The target was NrdH-redoxin from a Thorarchaeota archaeon: MKATVYIAPQCPHAAKLIEFLAANGVEMEKKSILDGDNVVRELFEVSKQRAVPVAVIDGEVFVGFDRRVERRLKRKLEGTGSV

The starting design was a 94-residue minibinder: HEEEEEEEEEEEEEEERRAYIENAAYFMAAYLRIAIEKGASEEEIIRELKKLLDFYPDPEIIKAGIKIFEEAAKEQGYSEIYKKLAEILKKKLQ

The two are predicted to dock like this:
Amino acid sequence: MKATVYIAPQCPHAAKLIEFLAANGVEMEKKSILDGDNVVRELFEVSKQRAVPVAVIDGEVFVGFDRRVERRLKRKLEGTGSV
Amino acid sequence: HEEEEEEEEEEEEEEERRAYIENAAYFMAAYLRIAIEKGASEEEIIRELKKLLDFYPDPEIIKAGIKIFEEAAKEQGYSEIYKKLAEILKKKLQ
């Protein structure tokens, strides 16, 4: 399973999201908004908002990282049959 | 029990709201960091901050941005611009 993760430097919620995904064996493509204006545009196109972090997995968009996002991610990971 | 479920939902809604505030403030700071690293003028950077403030009118986002800019001002090479940005946000709260 592979996630596209949009981040900004020094964002604590992004660090927690990355740790959670790594702990669950999810492969990540990390895109920092510092990498260019195209990343900022991409973030807005996929999530319709301008906050970070954002993860996209199988077309499903996860904004931020809190208890609700964590539960949604766990359901997604379990629903795909990932181990 | 219904009361326990309502309290848990209210706590999660408040957690979600506070996370959004922090996440928006970090996006604002990172977006301005792009301009700073590209060598944009101080006036251009301030203009971009003002555009972002129109998008984020919530004073809690402004307060979070101040903390982020003050922390960023401790970085070598960009202290003066981050101090200026923090001062602009502080005046906005007045």

The site on the target ran from an acid and two arginines (Asp66, Arg67, Arg68), past Cys11, Pro12 and His13, to a largely hydrophobic patch formed by Ile33, Val40, Leu43 and the Arg50–Val52 loop. The binder laid its first helix across this surface. All structures and binding effects described here were computed, and none was measured. Each step edited the incumbent, the best binder up to that point.

## Step 1: positions 11, 22 and 55

The binder received Glu11Tyr + Glu22Tyr + Phe55Met. Glu22 had hydrogen-bonded to target His13, while Glu11 and Phe55 only grazed target Arg67 and Arg50, respectively. Predicted binding was weaker, and the starting design stayed. The variant could not be placed reliably on the target. Losing the His13 bond may have contributed, but the edits could not be judged separately.

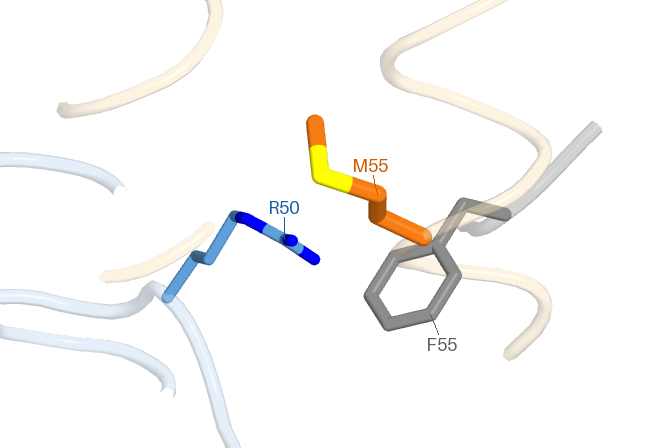
Phe55Met beside target Arg50, with the old side chain in gray, the new one in orange and target residues in blue. Only one of the repeated predictions is pictured each time, with dashes for its possible hydrogen bonds; the text goes by what most predictions agree on, which may be fewer bonds.

## Step 2: position 23

Asn23Ala shortened a first-helix residue that had rested against target His13 and Val52. Predicted binding became much stronger, and this design took over as the incumbent. Ala23 still touched Val52 and now made a backbone-to-backbone hydrogen bond with it. Binder Glu11 gained a salt bridge to target Arg67, Ala19 reached target Asp66, and Tyr20 shifted from target Ala51 to Val63. The small methyl group probably let the helix settle closer than the larger, polar amide had allowed.

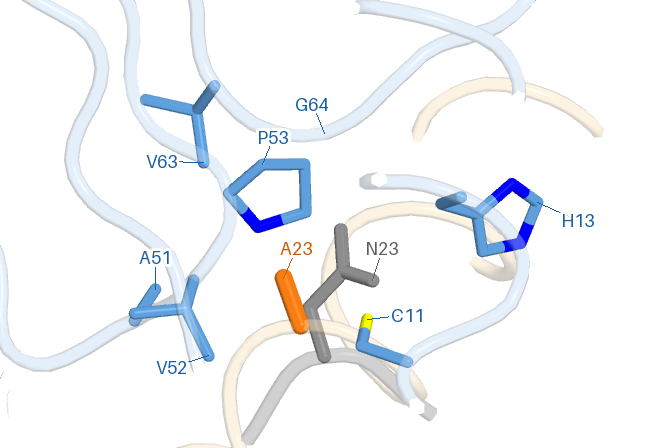
Asn23Ala among target His13, Ala51, Val52 and Gly64.

## Step 3: position 27

Phe27Leu replaced a ring lodged among target Ile33, Val40, Leu43, Arg50, Ala51 and Val52. The result was far weaker predicted binding, with no dependable placement of the binder. Leucine is hydrophobic too, so the pocket seemed also to need the reach and flat face of a ring.

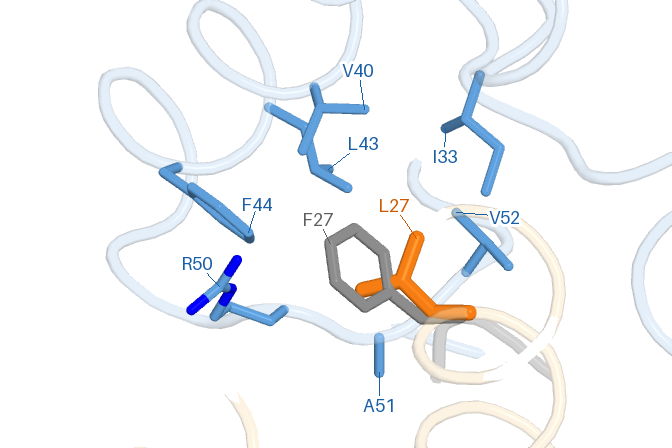
Phe27Leu with target Ile33, Val40, Leu43 and Arg50–Val52.

## Step 4: positions 13 and 75

Glu13Gln + Glu75Lys altered one acid that brushed target Arg68 and another, in a binder loop, with no lasting target contact. Predicted binding was essentially unchanged, and neither edit was kept. Gln13 lay against Arg68, Lys75 stayed clear, and binder Tyr56 came to rest on target Arg50. Neither original charge appeared essential.

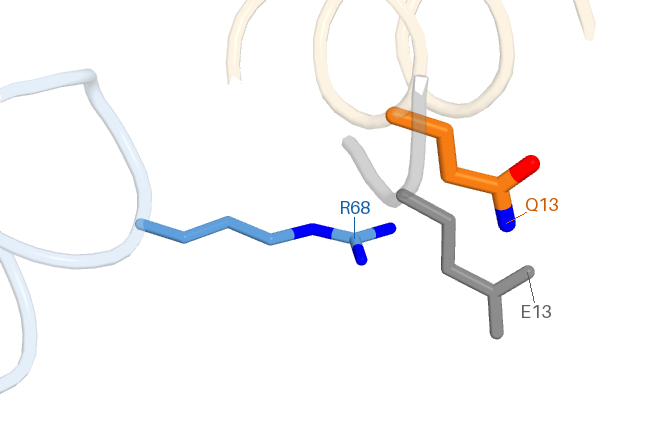
Glu13Gln next to target Arg68.

## Step 5: positions 22, 27 and 52

In Glu22Ser + Phe27Arg + Leu52Ile, the binder gave up the glutamate bonded to target His13, the ring in the hydrophobic pocket, and a second-helix leucine that skimmed target Arg50. Predicted binding fell sharply, and the complex had no well-defined arrangement. A positive charge among nonpolar side chains, close to Arg50, was a likely cause, though it was not tested alone.

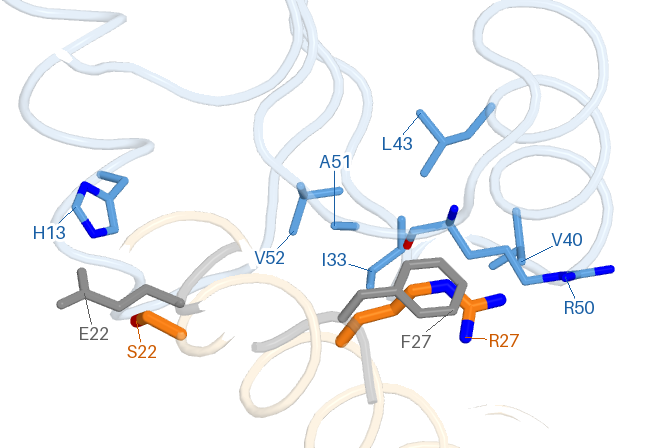
Phe27Arg and Glu22Ser with target His13, Ile33, Leu43 and Arg50.

## Step 6: positions 22 and 55

Glu22Arg + Phe55Leu changed the hydrogen-bond partner of target His13 and a ring lying against target Arg50. This variant was predicted to bind more weakly and was dropped. Both new residues touched the same partners, but the hydrogen bond was gone. Binder Tyr20 gained contact with target Gln49 and Ala51, while Glu11 and Glu12 lost their salt bridges to target Arg67 and Arg68, respectively. A small shift of the helix may have cost those charge pairs.

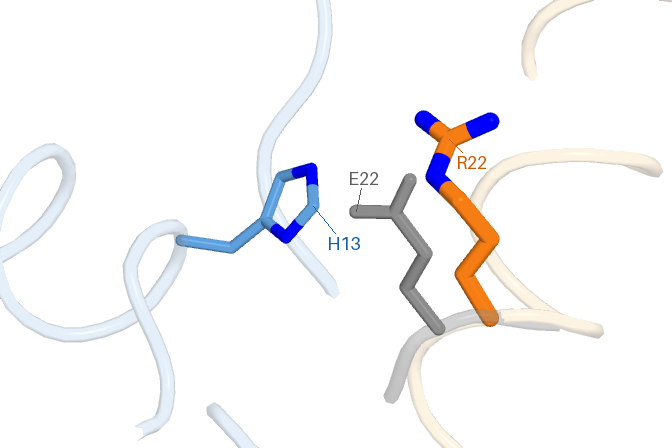
Glu22Arg beside target His13.

## Step 7: position 26

Tyr26Trp enlarged a ring that covered target Cys11 and Pro12. Predicted binding stayed about level, so tyrosine remained. Trp26 kept those contacts and extended to target Gln10, and binder Tyr56 met target Arg50. There was apparently room for a larger ring but little reward for it.

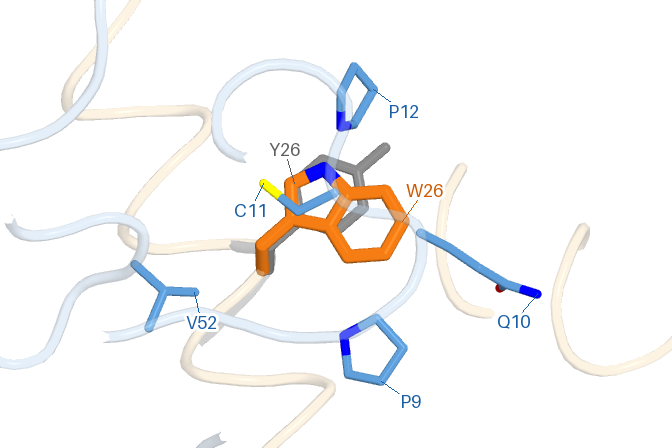
Tyr26Trp with target Gln10, Cys11 and Pro12.

## Step 8: positions 9, 20 and 27

The next edits were Glu9Leu + Tyr20His + Phe27Gln. Glu9 had been in marginal contact with target Arg68, Tyr20 had leaned on target Val63, and Phe27 had filled the pocket. Much weaker predicted binding followed, and the binder's position became uncertain. Burying a polar amide in place of the ring was a plausible reason, although the other edits may have contributed.

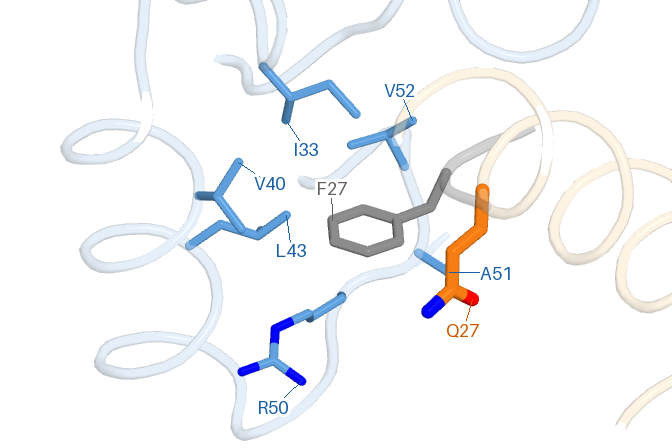
Phe27Gln with target Ile33, Val40, Leu43 and Val52.

## Step 9: positions 22, 23 and 27

Glu22Tyr + Ala23Val + Phe27Asp changed the binder's contacts with target His13, Val52 and the pocket all at once. Binding was predicted to be far weaker, and no trustworthy complex emerged. Branched valine could have crowded the close approach to Val52, and aspartate would have brought a charge into nonpolar surroundings. The blame could not be divided.

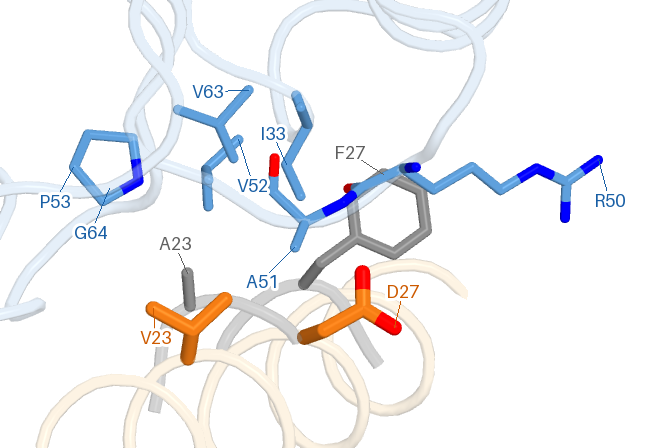
Phe27Asp and Ala23Val with target Ile33 and Arg50–Val52.

## Step 10: position 26

Tyr26Gln removed the ring over target Cys11 and Pro12. It made no appreciable difference to predicted binding and was not adopted. Gln26 only grazed target Gln10 and Val52. Binder Glu22 lost its hydrogen bond to target His13, while Glu15 gained contact with target Asp66. Together with the tryptophan variant, this suggested that position 26 was tolerant, and that the His13 bond was not indispensable.

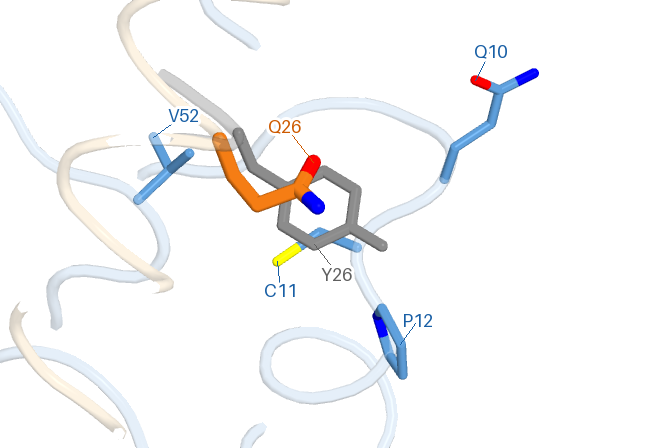
Tyr26Gln with target Gln10, Cys11, Pro12 and Val52.

## Step 11: positions 12, 27 and 31

Glu12Gln + Phe27Met + Tyr31Lys replaced an acid paired with target Arg68 and Arg71, the pocket ring, and a tyrosine resting on target Val40. Predicted binding weakened greatly, leaving no reliable docked structure. Flexible methionine may have been a poor substitute for a ring, but the variant had also given up a charge and a neighboring aromatic residue.

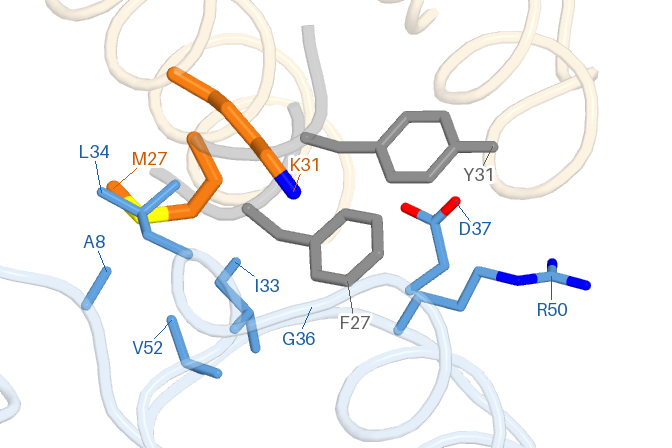
Phe27Met and Tyr31Lys with target Ile33, Leu34, Arg50 and Val52.

## Step 12: positions 27 and 34

Phe27Tyr + Ile34Leu added a hydroxyl to the pocket ring and reshaped a side chain that touched target Leu34. Predicted binding was much stronger, and the pair joined Ala23 in a new incumbent. Tyr27 kept the pocket contacts except Val40, while the binder's Leu34 reached target Gly36 and Asp37 as well as target Leu34. Binder Glu15, Tyr26 and Tyr56 gained contacts with target Asp66, Gln10 and Arg50, respectively, and Tyr20 left target Val63. Tyrosine preserved the aromatic shape and leucine seemed to cover its patch more fully, but either edit could have supplied the gain.

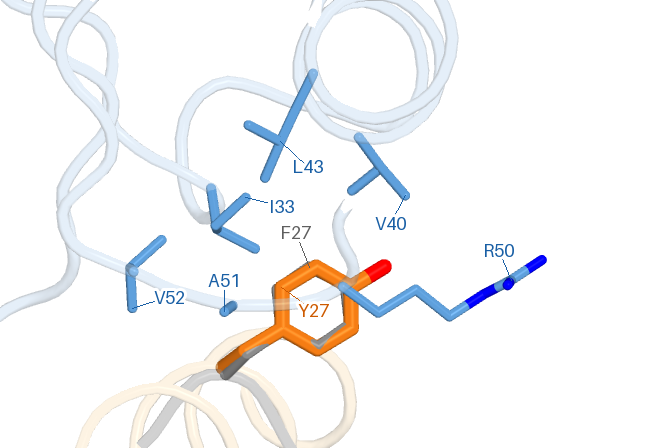
Phe27Tyr with target Ile33, Leu43 and Arg50–Val52.

## Step 13: position 71

Glu71Arg reversed a charge on the binder's third helix, at a residue with no persistent target contact. Predicted binding hardly moved, and the edit was set aside. Arg71 of the binder likewise stayed off the target, which probably explained the indifference. Elsewhere, binder Glu13 lost its salt bridge to target Arg68, and Glu16 came near the like charge of target Asp66.

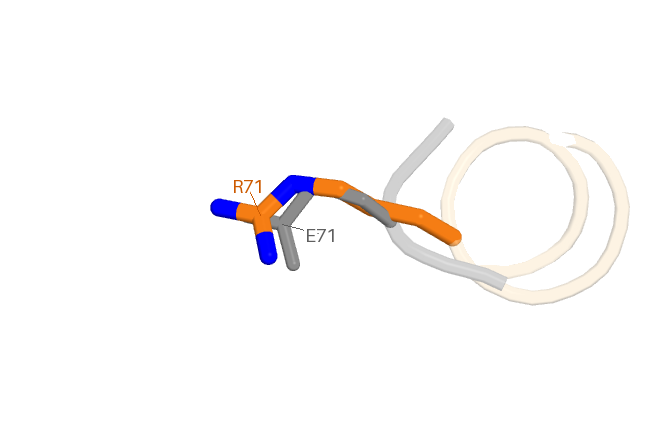
Glu71Arg, with no target residue near enough to be drawn.

## Step 14: positions 33, 34 and 55

The binder received Arg33Val + Leu34Val + Phe55Tyr. Its Arg33 and Leu34 had both touched target Leu34, the leucine also reaching Gly36 and Asp37, and Phe55 had lain against target Arg50. Far weaker predicted binding left the incumbent in place. Val33 lost contact, Val34 retained only target Leu34, and Tyr55 stayed against Arg50. The valines were probably too short for this patch, and their branching also suits a helix poorly, though no edit was isolated.

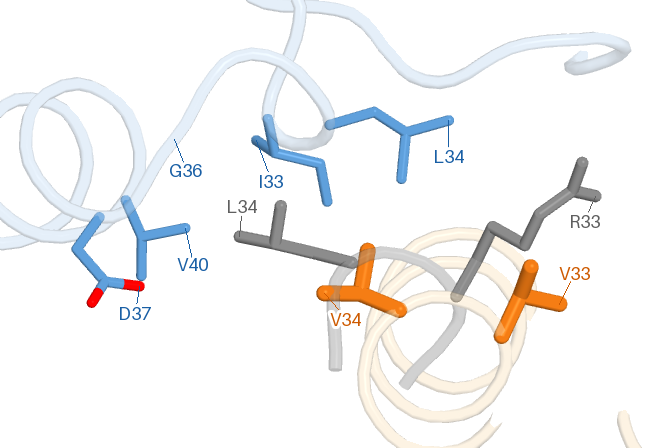
Leu34Val and Arg33Val with target Leu34, Gly36 and Asp37.

## Step 15: position 27

Tyr27Ser cut back the ring held among target Ile33, Leu43 and Arg50–Val52. Predicted binding dropped steeply. Ser27 touched target Ala51 and hydrogen-bonded to the Val52 backbone, while binder Tyr31 reached target Ile33 and the Arg50 backbone. However, binder Ala23 lost its bond to Val52, and Glu15 and Leu34 left target Asp66 and Asp37, respectively. New hydrogen bonds apparently could not compensate for an underfilled pocket.

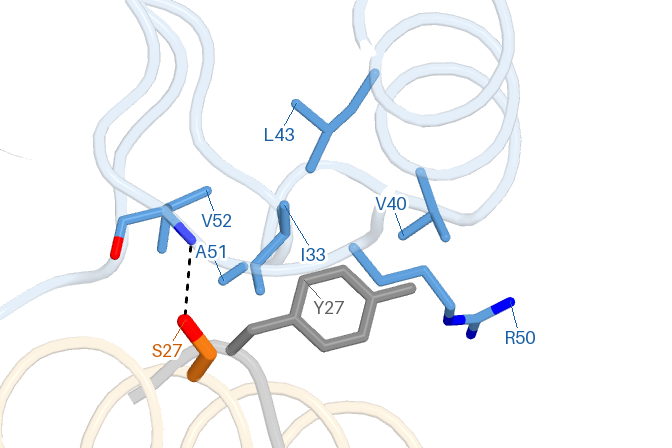
Tyr27Ser with target Ile33, Leu43, Ala51 and Val52.

## Step 16: positions 24 and 33

Ala24Glu + Arg33Trp changed an alanine in light contact with target Arg50 and Ala51 and an arginine lying on target Leu34. The variant had much weaker predicted binding and no clearly defined seat on the target. Glutamate may have been too large to fit beside the loop, or tryptophan too bulky at position 33. The contacts did not settle which.

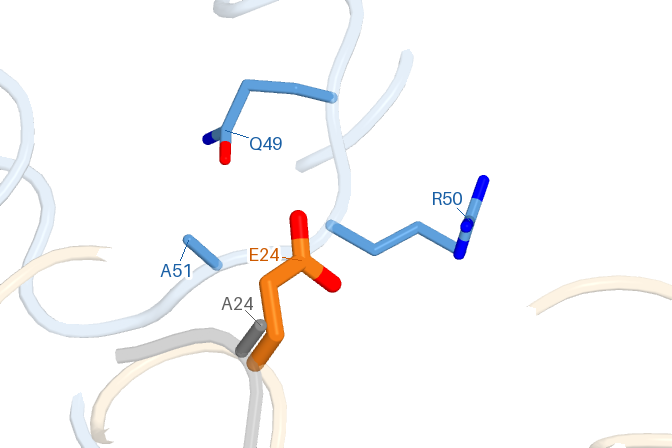
Ala24Glu beside target Gln49, Arg50 and Ala51.

## Step 17: positions 13, 23 and 24

Glu13Asp + Ala23Leu + Ala24Ile shortened an acid paired with target Arg68 and enlarged two alanines, one bonded to the target Val52 backbone and the other skimming Arg50 and Ala51. Again predicted binding was far weaker, and the binder could not be positioned with confidence. The added bulk probably held the helix away from the loop, consistent with the earlier benefit of shrinking residue 23.

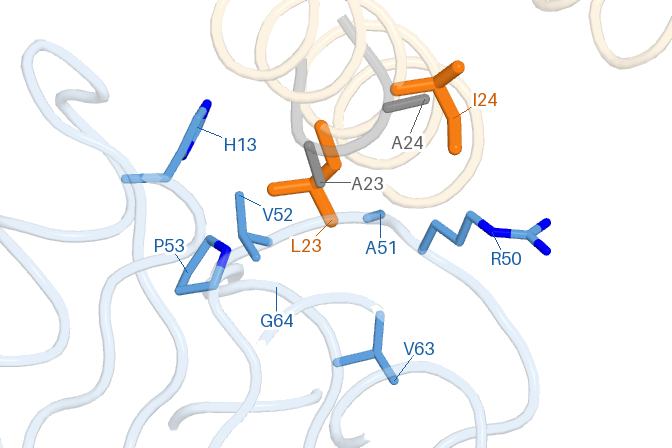
Ala23Leu and Ala24Ile with target His13 and Arg50–Val52.

## Step 18: positions 8, 16 and 19

In Glu8Leu + Glu16Thr + Ala19Val, Glu8 had made no regular target contact, Glu16 had paired with target Arg68 while lying against Asp66, and Ala19 had touched Asp66. Predicted binding was stronger, and all three edits entered the incumbent. Thr16 hydrogen-bonded to Asp66, Val19 spread across target His13, Gly64 and Asp66, and Leu8 brushed target Arg67. Binder Ala30 also reached target Ala8. Swapping an acid beside Asp66 for a hydrogen-bond donor may have relieved repulsion, and valine may have filled spare room, but their shares were unknown.

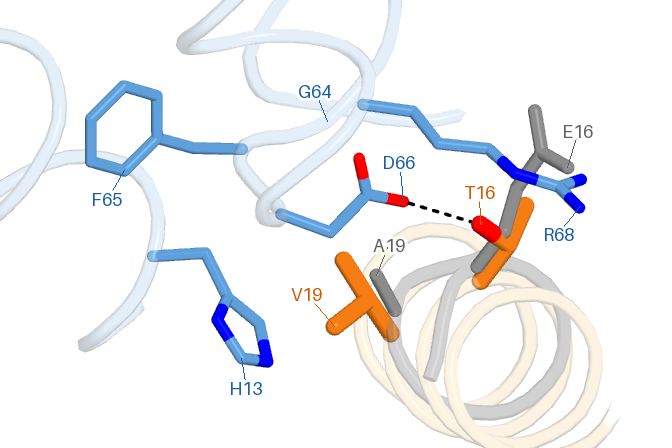
Ala19Val and Glu16Thr with target His13, Gly64, Asp66 and Arg68.

## Step 19: positions 12, 15 and 27

Glu12Tyr + Glu15Lys + Tyr27Glu altered both ends of the interface. Glu12 had formed salt bridges with target Arg68 and Arg71, and Glu15 with target Arg67. Tyr27 had occupied the pocket, by now also hydrogen-bonding to target Arg50. Predicted binding was much weaker, no credible complex was obtained, and the edits were discarded. Lost charge pairs, a lysine facing arginine and an acid in the pocket could each have contributed.

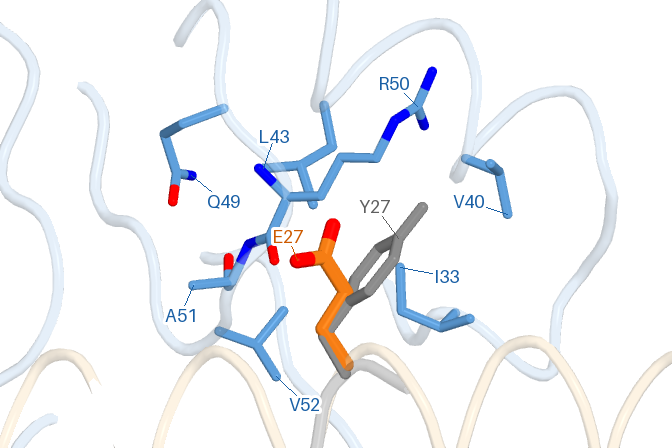
Tyr27Glu, laid onto the earlier design's pose, with target Ile33, Leu43 and Arg50–Val52.

## The final design and what the target favors

The best design overall came from step 18 and carried Glu8Leu + Glu16Thr + Ala19Val + Asn23Ala + Phe27Tyr + Ile34Leu. Its interface was modelled with confidence, and its predicted binding was much stronger than that of the starting design.

Its sequence was: HEEEEEELEEEEEEETRRVYIEAAAYYMAAYLRLAIEKGASEEEIIRELKKLLDFYPDPEIIKAGIKIFEEAAKEQGYSEIYKKLAEILKKKLQ

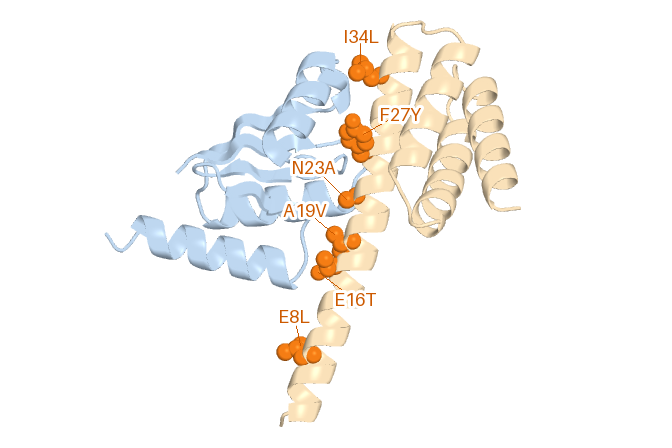
The final complex, with the target in pale blue, the binder in pale orange and side chains that differ from the start as orange spheres.

The predictions favored, above all, an aromatic ring at binder position 27, in the pocket of target Ile33, Leu43 and Arg50–Val52. Phenylalanine and tyrosine both served. Leucine and serine each caused a large predicted loss alone, as did every combination with another nonaromatic residue there. They also favored alanine at 23, close to target Val52. Larger residues at 23 or 24 appeared only in poorer designs.

Around this core, the evidence came from combined edits and modelled contacts. It favored leucine at 34 and a long side chain at 33 against target Leu34, valine at 19 near target His13 and Gly64, and threonine at 16 as a partner for target Asp66. Glutamates at 12 and 15 complemented target Arg67, Arg68 and Arg71, while Glu22 met target His13 and Phe55 and Tyr56 flanked target Arg50. Position 26 tolerated very different side chains, and charge reversals away from the site made little difference. The changes to avoid, on these predictions, were emptying or charging the pocket, adding bulk against the Arg50–Val52 loop, and stripping the acids that faced the target's arginine cluster.